Student: Here are the two sequences we start from.
Target, an Archease domain-containing protein: MKKFELIEHTADIGVRVYAEDLKELFKNSAQALISLLVNEKKEGRKEKAIKLEAESLEELLVNWLNELISLFFAEKFLFCSCDLEIKENKPLKTLEAKIKGIDFDPYSNKINMEIKAATYHNLKIKKKQDKLEVDIIFDI
Starting binder, a 90-residue minibinder: NEEEEEEEDEEEEELLKELAKFLRKAQRIAGKAAAKGNPEGKELRDLVFEMMYLFWEVNYDPEKRKELLEKLLDLKKEIDEVIKRIKERN

In silico complex, binder last:
Amino acid sequence: MKKFELIEHTADIGVRVYAEDLKELFKNSAQALISLLVNEKKEGRKEKAIKLEAESLEELLVNWLNELISLFFAEKFLFCSCDLEIKENKPLKTLEAKIKGIDFDPYSNKINMEIKAATYHNLKIKKKQDKLEVDIIFDI
Amino acid sequence: NEEEEEEEDEEEEELLKELAKFLRKAQRIAGKAAAKGNPEGKELRDLVFEMMYLFWEVNYDPEKRKELLEKLLDLKKEIDEVIKRIKERN
Repeated sequence: MKKFELIEHTADIGVRVYAEDLKELFKNSAQALISLLVNEKKEGRKEKAIKLEAESLEELLVNWLNELISLFFAEKFLFCSCDLEIKENKPLKTLEAKIKGIDFDPYSNKINMEIKAATYHNLKIKKKQDKLEVDIIFDI
Repeated sequence: NEEEEEEEDEEEEELLKELAKFLRKAQRIAGKAAAKGNPEGKELRDLVFEMMYLFWEVNYDPEKRKELLEKLLDLKKEIDEVIKRIKERN
């Protein structure tokens, strides 16, 4: 199953992410983000825990991706992989993740694209034929 | 002296951790305000991008770390002021 693809957008960049369920949608969205940030995939041994809450799944997804972007720029942490769980409780939805990554060194690795934020632009998680997809627009 | 350098490094790292937490909070506020069409949301988003850029320089330019850290603190003050305006509108 295709995990993501680029879509055309004027001053920004977008991806269309596909998944069979919410857990994979969030994982595939994170992988799409990292593939835009850097060219090489690496295995990570450094672990961090993330816990997020939001009123909607779309907000939770934006918070998830922006947390990974913030870790990259502010803490030198390049996301590689994760285990995560999403609970659709009321009034808040929650994401708990154990992420693995590496300390990023720009002298040894090259940034492909400076992704500054995931945005809410036209953000809607859609269900098609019992599968999920979402278009995500990033600011660059 | 080694002891003074280690204390300064620890203080700077703790401050950077606190600034990173602040950045993440500001980023969430900016995104939601911009989505609602709040003009201060765009202003905050631009300041958050500037703060992310300064963080990058702090992390990868050790010769300018103290100078850049002062700029981060000044930028935090600007961001706090914009956040206050956003909250007053709500």
The target comes from an unclassified Candidatus Omnitrophota bacterium, and this may be only one domain of it. Where does the binder sit?

Tutor: It lays two helices on the target. Binder helix 1 runs along a target helix rich in acid: R24 and K32 form salt bridges there, R24 with the target's E67 and E75, K32 with E59. A35, further along, meets target Y120. Binder helix 2 covers a greasier area. W56 packs on target F72, F73, F104, P106 and I111, while F55 rests on A74. F49 and M52 both touch K116, and R45 pairs with D139. N59 and Y60 lie near K76. Bear in mind that every structure and every binding effect we discuss is calculated by a model; none was measured at the bench, and whether any design really binds is unknown.

Student: The first variant makes two edits, K32R on helix 1 and M52H on helix 2. What happens?

Tutor: Predicted binding is weaker, so the starting design stays the reference. K32 packs on target E59 and pairs with its charge; M52 packs on F73 and K116. In the variant neither new side chain is placed confidently, so the contacts can't explain the loss, and the pair alone can't say which edit matters.

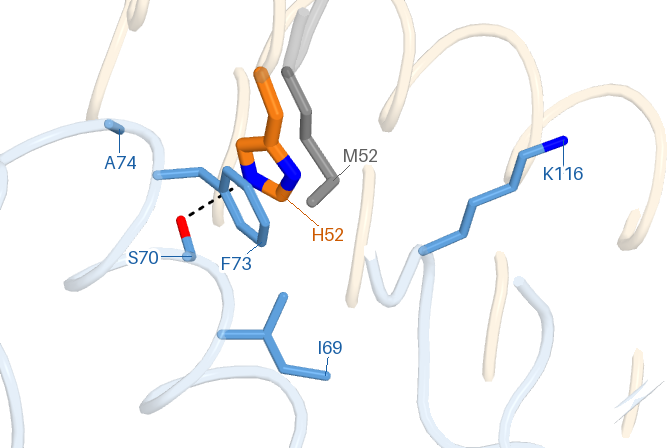
M52H beside target residues I69, S70, F73, A74 and K116, with the old side chain gray, the new one orange and the target blue. Each close-up shows one of several predicted models, with close polar atoms joined by dashes; some don't hold up in repeat predictions, and the text doesn't count them.

Student: Now N59F on helix 2. Could a large aromatic ring do more than asparagine?

Tutor: It is expected to hurt, and the reference is unchanged. N59's side chain hydrogen-bonds to the backbone of target F73 and A74 and packs on K76. F59 does pack on A74, E75 and K76, but it can't make those hydrogen bonds. Contacts from binder R28, K32 and Y60 also drop away. Losing a polar side chain that matched exposed backbone is a plausible reason: more surface touched doesn't guarantee a better interface.

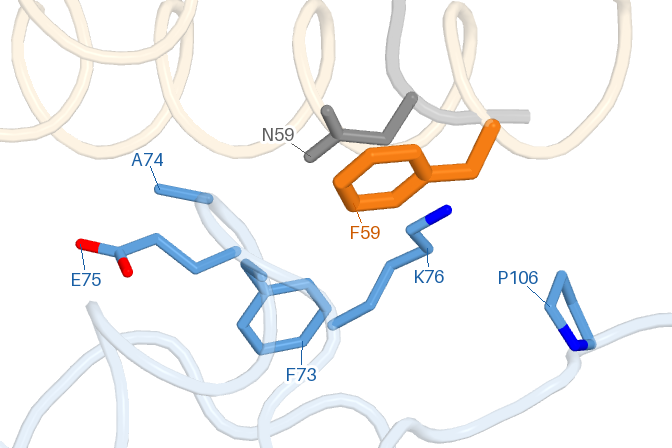
N59F beside target residues F73, A74, E75, K76 and P106.

Student: What does M52H do by itself?

Tutor: The modelled interface deteriorates badly, and the starting design remains the reference. M52 packs on target F73 and K116, whereas H52 has no reliable placement. One inference is that swapping a flexible, greasy side chain for a more polar ring suits F73 less well in this setting. It also shows that M52H is enough to do harm without K32R.

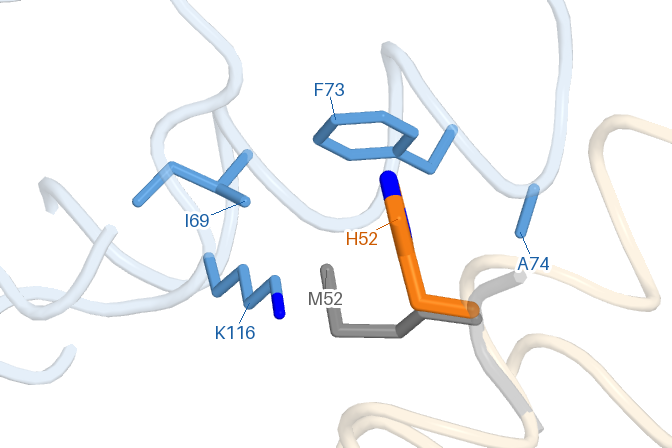
M52H, laid onto the earlier design's pose, beside target residues I69, F73, A74 and K116.

Student: Y60A, also on helix 2, trims a tyrosine down to alanine. Is the ring needed?

Tutor: Predicted affinity is lower, so Y60 stays. It packs on target K76 and P106, and its side chain hydrogen-bonds to the backbone of F104. A60 keeps no steady contact with the target, probably because it is too small to fill the space. M52 gains a contact with I69, but K32, F49 and N59 each lose one.

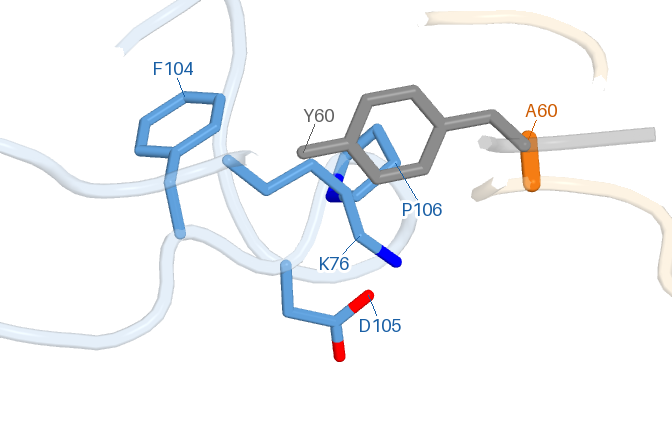
Y60A beside target residues K76, F104, D105 and P106.

Student: Next, A35V on helix 1 together with M52H.

Tutor: This is expected to hurt a great deal, and the reference holds. A35 packs on target Y120, M52 on F73 and K116; the model is unsure where either replacement goes. Since M52H does similar damage alone, the result says little about valine at 35.

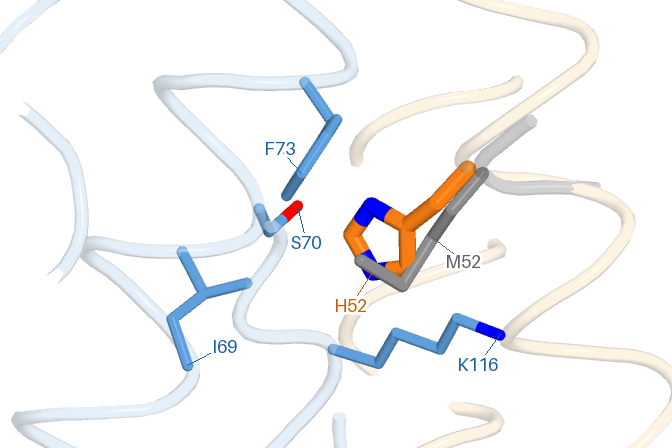
M52H, laid onto the earlier design's pose, beside target residues I69, S70, F73 and K116.

Student: How about R45L, which removes a charge from helix 2?

Tutor: The modelled interface deteriorates, and R45 is kept. R45 forms a salt bridge with target D139. L45's position is uncertain, but leucine has no charge to offer an acid, which is the likely reason for the loss.

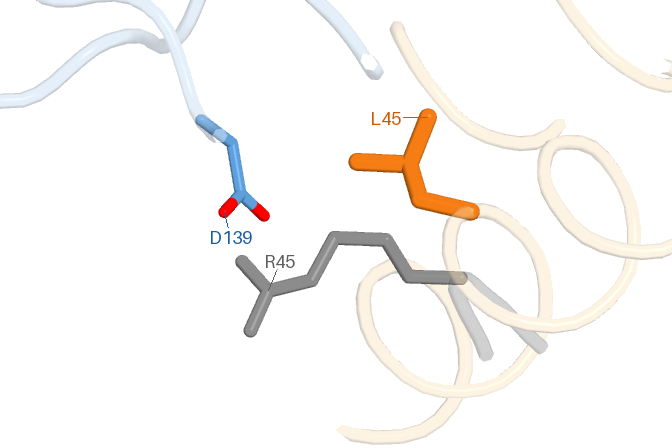
R45L beside target residue D139.

Student: Back to position 59 with N59D. Aspartate is close to asparagine in size, so does it pass?

Tutor: No, predicted binding is weaker, and the reference doesn't move. N59's side-chain hydrogen bonds to the backbone of target F73 and A74 vanish, as does its packing on K76; D59 has no steady contact. Helix 1 shifts its contacts too: G31, A34 and A35 gain some with Y120 or E59, while R24, R28 and K32 lose some. Similar size is evidently not enough, and the added negative charge may be what fits poorly.

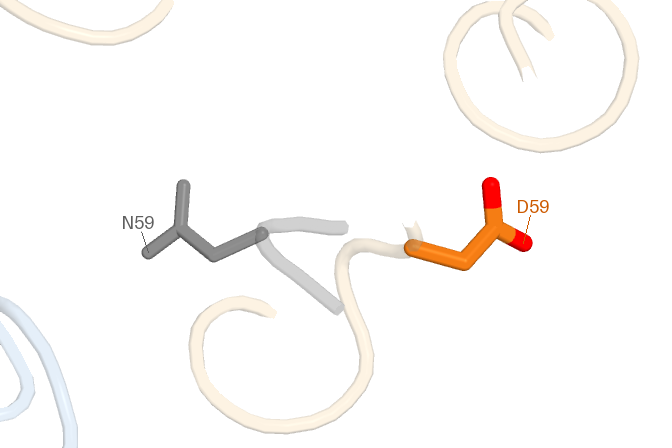
N59D, with the old binder laid onto the new pose; no target residue is close enough to be drawn.

Student: Then R28Y on helix 1 with W56F on helix 2.

Tutor: Predicted affinity drops, so both original residues stay. R28 packs on target N63, and W56 touches F72, F73, F104, P106 and I111. Phenylalanine is smaller than tryptophan and may cover less of that greasy patch, but neither new side chain is placed confidently, and the two effects can't be separated.

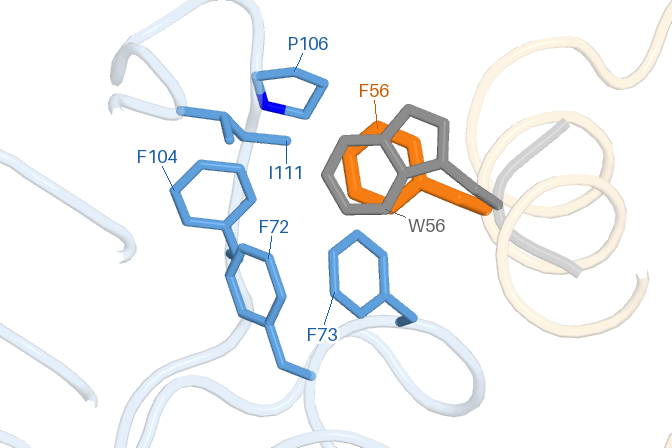
W56F beside target residues F72, F73, F104, P106 and I111.

Student: F49W and M52H, neighbouring contacts on helix 2, are made together next. Does the tryptophan change the story for histidine?

Tutor: It does: the modelled interface improves, and this variant becomes the reference. F49 packs on target K116, A117 and D139; W49 packs on F73, E114 and K116 instead. H52 is now clearly placed, hydrogen-bonding to S70 and packing on S70, F73 and A74. W56 gains packing on K76 and a backbone hydrogen bond to it, while N59 loses its bond to the backbone of F73. Because M52H alone is so harmful, W49 appears to make H52 workable, perhaps by covering part of F73 with its larger ring. F49W alone is untested.

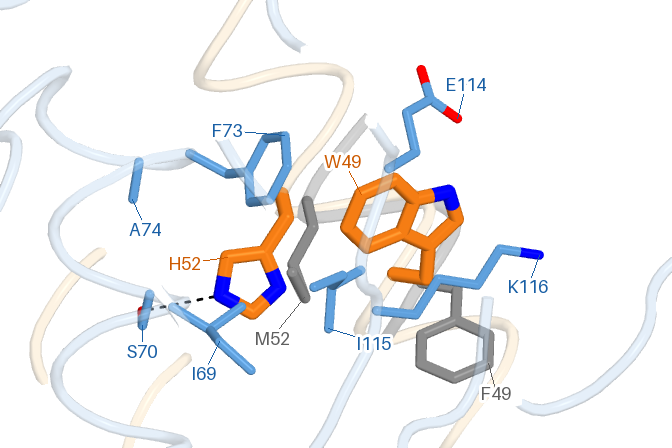
F49W and M52H beside target residues I69, S70, F73, A74, E114, I115 and K116.

Student: On that reference, G31V puts a branched side chain on helix 1 where there was none.

Tutor: Predicted binding is much stronger, and V31 joins the reference. G31 only grazes target Y120, while V31 packs against it; R24 also gains L71, though K32 loses its packing on E59. The likely reason is simple: valine offers a greasy surface to the tyrosine ring, and glycine has no side chain to offer.

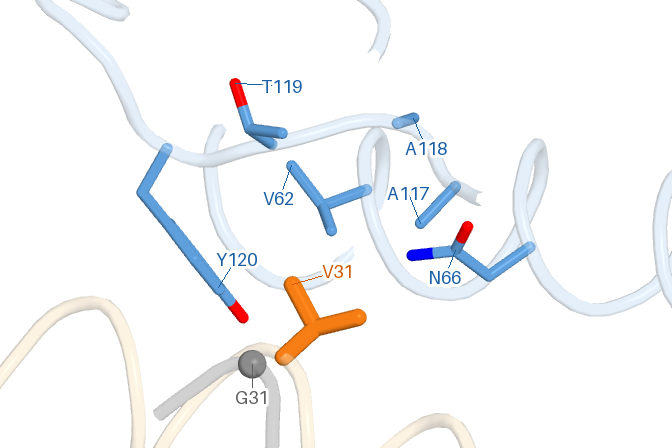
G31V beside target residues V62, N66, A117, A118, T119 and Y120.

Student: Now H52R with V58D, both on helix 2. Arginine has longer reach.

Tutor: It is expected to hurt badly, so H52 and V58 stay. H52 bonds to target S70 and packs on S70, F73 and A74. R52 moves to F73 and K116 and hydrogen-bonds to the backbone of I115 and K116. D58 gains a backbone hydrogen bond to K76, where V58 had no steady contact. Meanwhile R24 loses E67 and L71, and W49 loses F73. Placing a positive arginine against positive K116 may be part of the problem, but V58D may share the blame.

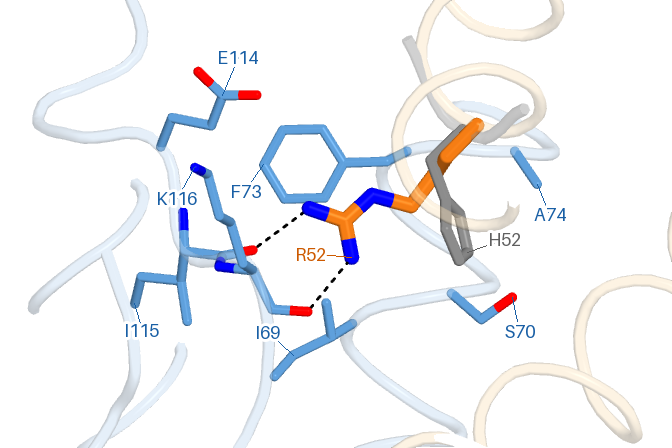
H52R beside target residues I69, S70, F73, A74, E114, I115 and K116.

Student: R45K and Y60L come as a pair on helix 2. Both positions have already disliked one change.

Tutor: Here the modelled interface improves, and both edits enter the reference. In the current reference R45 hardly reaches target D139 and Y60 hardly reaches K76. K45 forms a salt bridge with D139. L60 packs on K76, P106 and Y107, with a backbone hydrogen bond to Y107. A reasonable reading is that 45 needs positive charge and 60 needs greasy bulk, not necessarily a ring. The gain belongs to the pair.

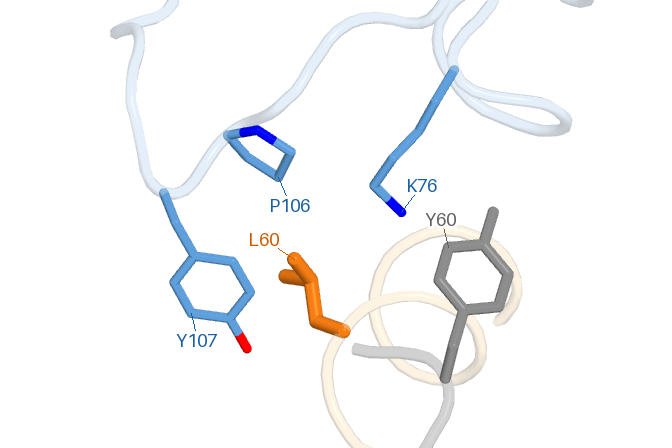
Y60L, with the old binder laid onto the new pose, beside target residues K76, P106 and Y107.

Student: With that reference, does N59F fare differently when A34E is added on helix 1?

Tutor: Predicted affinity is lower, and the reference stands. A34 has no steady contact, but E34 brings a negative charge close to target D139, which should repel it. N59 packs on K76; F59 packs on K76 and P106, yet L60 loses K76 and W56 loses its backbone bond there. Neither edit can be blamed alone.

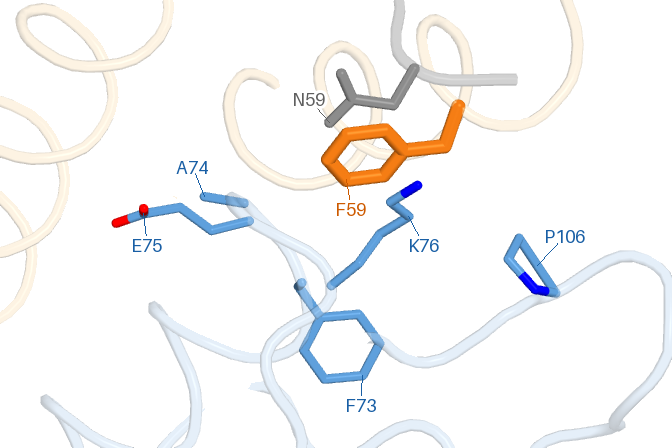
N59F beside target residues F73, A74, E75, K76 and P106.

Student: And N59F with K32R?

Tutor: Predicted binding is weaker again, with no change to the reference. R32 keeps the salt bridge with target E59 but not K32's packing on it. F59 packs on A74, E75 and K76, while W56 and L60 lose contact with K76. The phenylalanine may crowd its neighbours off that lysine, though K32R could contribute.

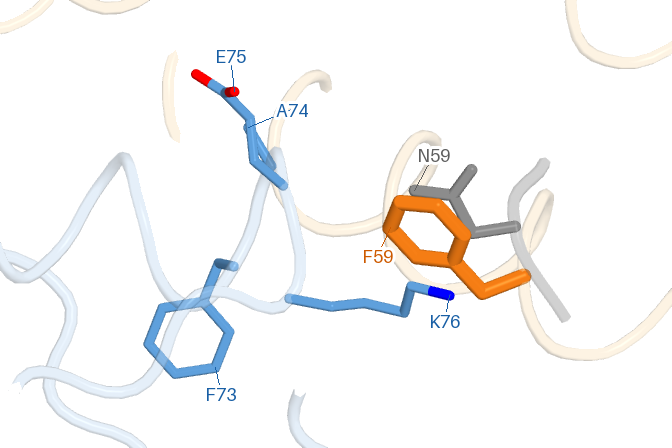
N59F beside target residues F73, A74, E75 and K76.

Student: L23F and V31A, both on helix 1: one side chain grows and one shrinks.

Tutor: The modelled interface deteriorates sharply, so L23 and V31 remain. L23 grazes target S70 and A74; F23 grazes only S70. A31 still packs on Y120, with less surface than valine. A20 loses E75, and W49 gives up F73 and E114 while picking up D139. These shifts don't fully explain so large a drop or show which edit drives it.

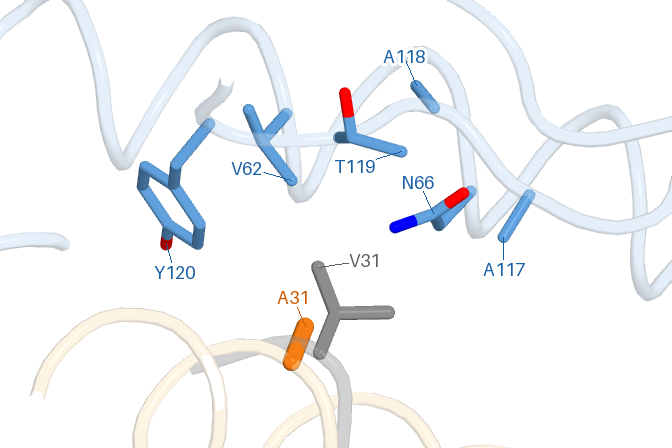
V31A beside target residues V62, N66, A117, A118, T119 and Y120.

Student: F55E puts a charge in the middle of helix 2's contact face.

Tutor: It is expected to hurt severely, and F55 is retained. F55 packs on target A74, while E55 has no dependable position. The probable reason is that a charged side chain is a poor replacement for a greasy ring against alanine.

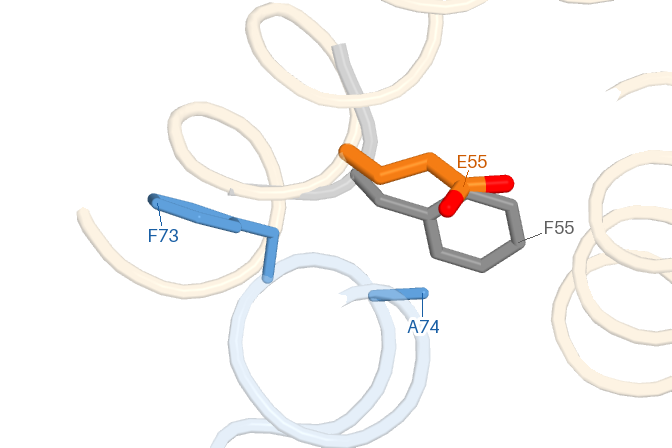
F55E beside target residues F73 and A74.

Student: L23I with R28E, then, on helix 1?

Tutor: Predicted affinity is much lower, and the reference is unchanged. R28 packs on target N63 and pairs with E67. E28 still touches N63 but sits near E59, so like charges probably repel. I23 grazes S70 and no longer A74. New contacts from K32 and N59 don't make up for it. The charge reversal is the obvious suspect, but L23I comes with it.

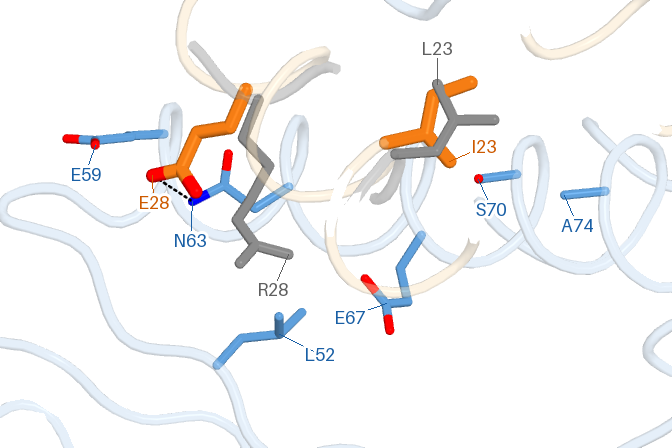
R28E and L23I beside target residues L52, E59, N63, E67, S70 and A74.

Student: F55H with K84E, the latter on helix 3?

Tutor: Predicted binding is far weaker, so the reference keeps F55 and K84. F55 packs on target A74, and K84 has no steady contact. Neither new side chain is confidently placed. Histidine is more polar than phenylalanine, which may suit this spot poorly, but K84E can't be excluded.

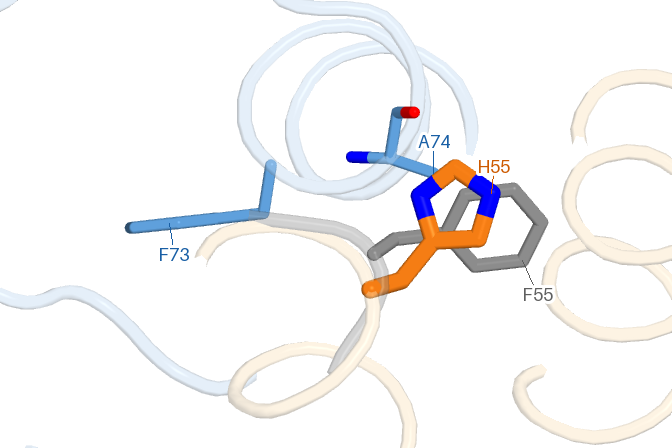
F55H beside target residues F73 and A74.

Student: So which design comes out on top?

Tutor: The reference carrying G31V, R45K, F49W, M52H and Y60L. Its predicted binding is far stronger than the starting design's, and its modelled interface is confident.
Best design: NEEEEEEEDEEEEELLKELAKFLRKAQRIAVKAAAKGNPEGKELKDLVWEMHYLFWEVNLDPEKRKELLEKLLDLKKEIDEVIKRIKERN

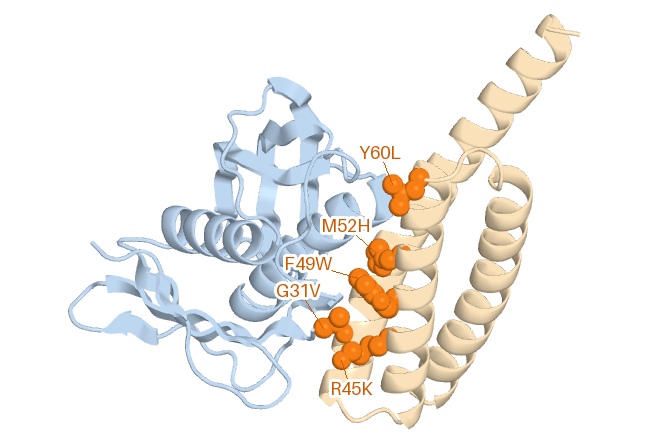
The whole final complex, target pale blue and binder pale orange, with the side chains that differ from the start as orange spheres.

Student: What does this target want from a binder?

Tutor: The predictions favor matching each stretch of its surface. Along the acidic helix, they favor positive side chains: R24 and R28 pair with target E67, R24 also with E75, and K32 with E59. Reversing the charge at 28 looks risky, though it was tried only alongside L23I, and K32R never appears alone. At 31, a small greasy side chain suits Y120, with valine clearly ahead of glycine.

On helix 2, position 45 wants a positive charge for D139; leucine loses out. Keep W56 broad and aromatic over the phenylalanines and P106, though its one replacement came with another edit. Keep F55 greasy: glutamate alone does great harm. Position 60 needs bulk, with leucine serving well and alanine too small. Keep asparagine at 59, since aspartate and phenylalanine each lose alone.

Treat 49 and 52 as a pair. Histidine at 52 is favored with tryptophan at 49, and strongly disfavored with phenylalanine there. The broader lesson is to avoid negative charge near the target's acids, polar swaps at greasy contacts, and judging a side chain without its neighbours.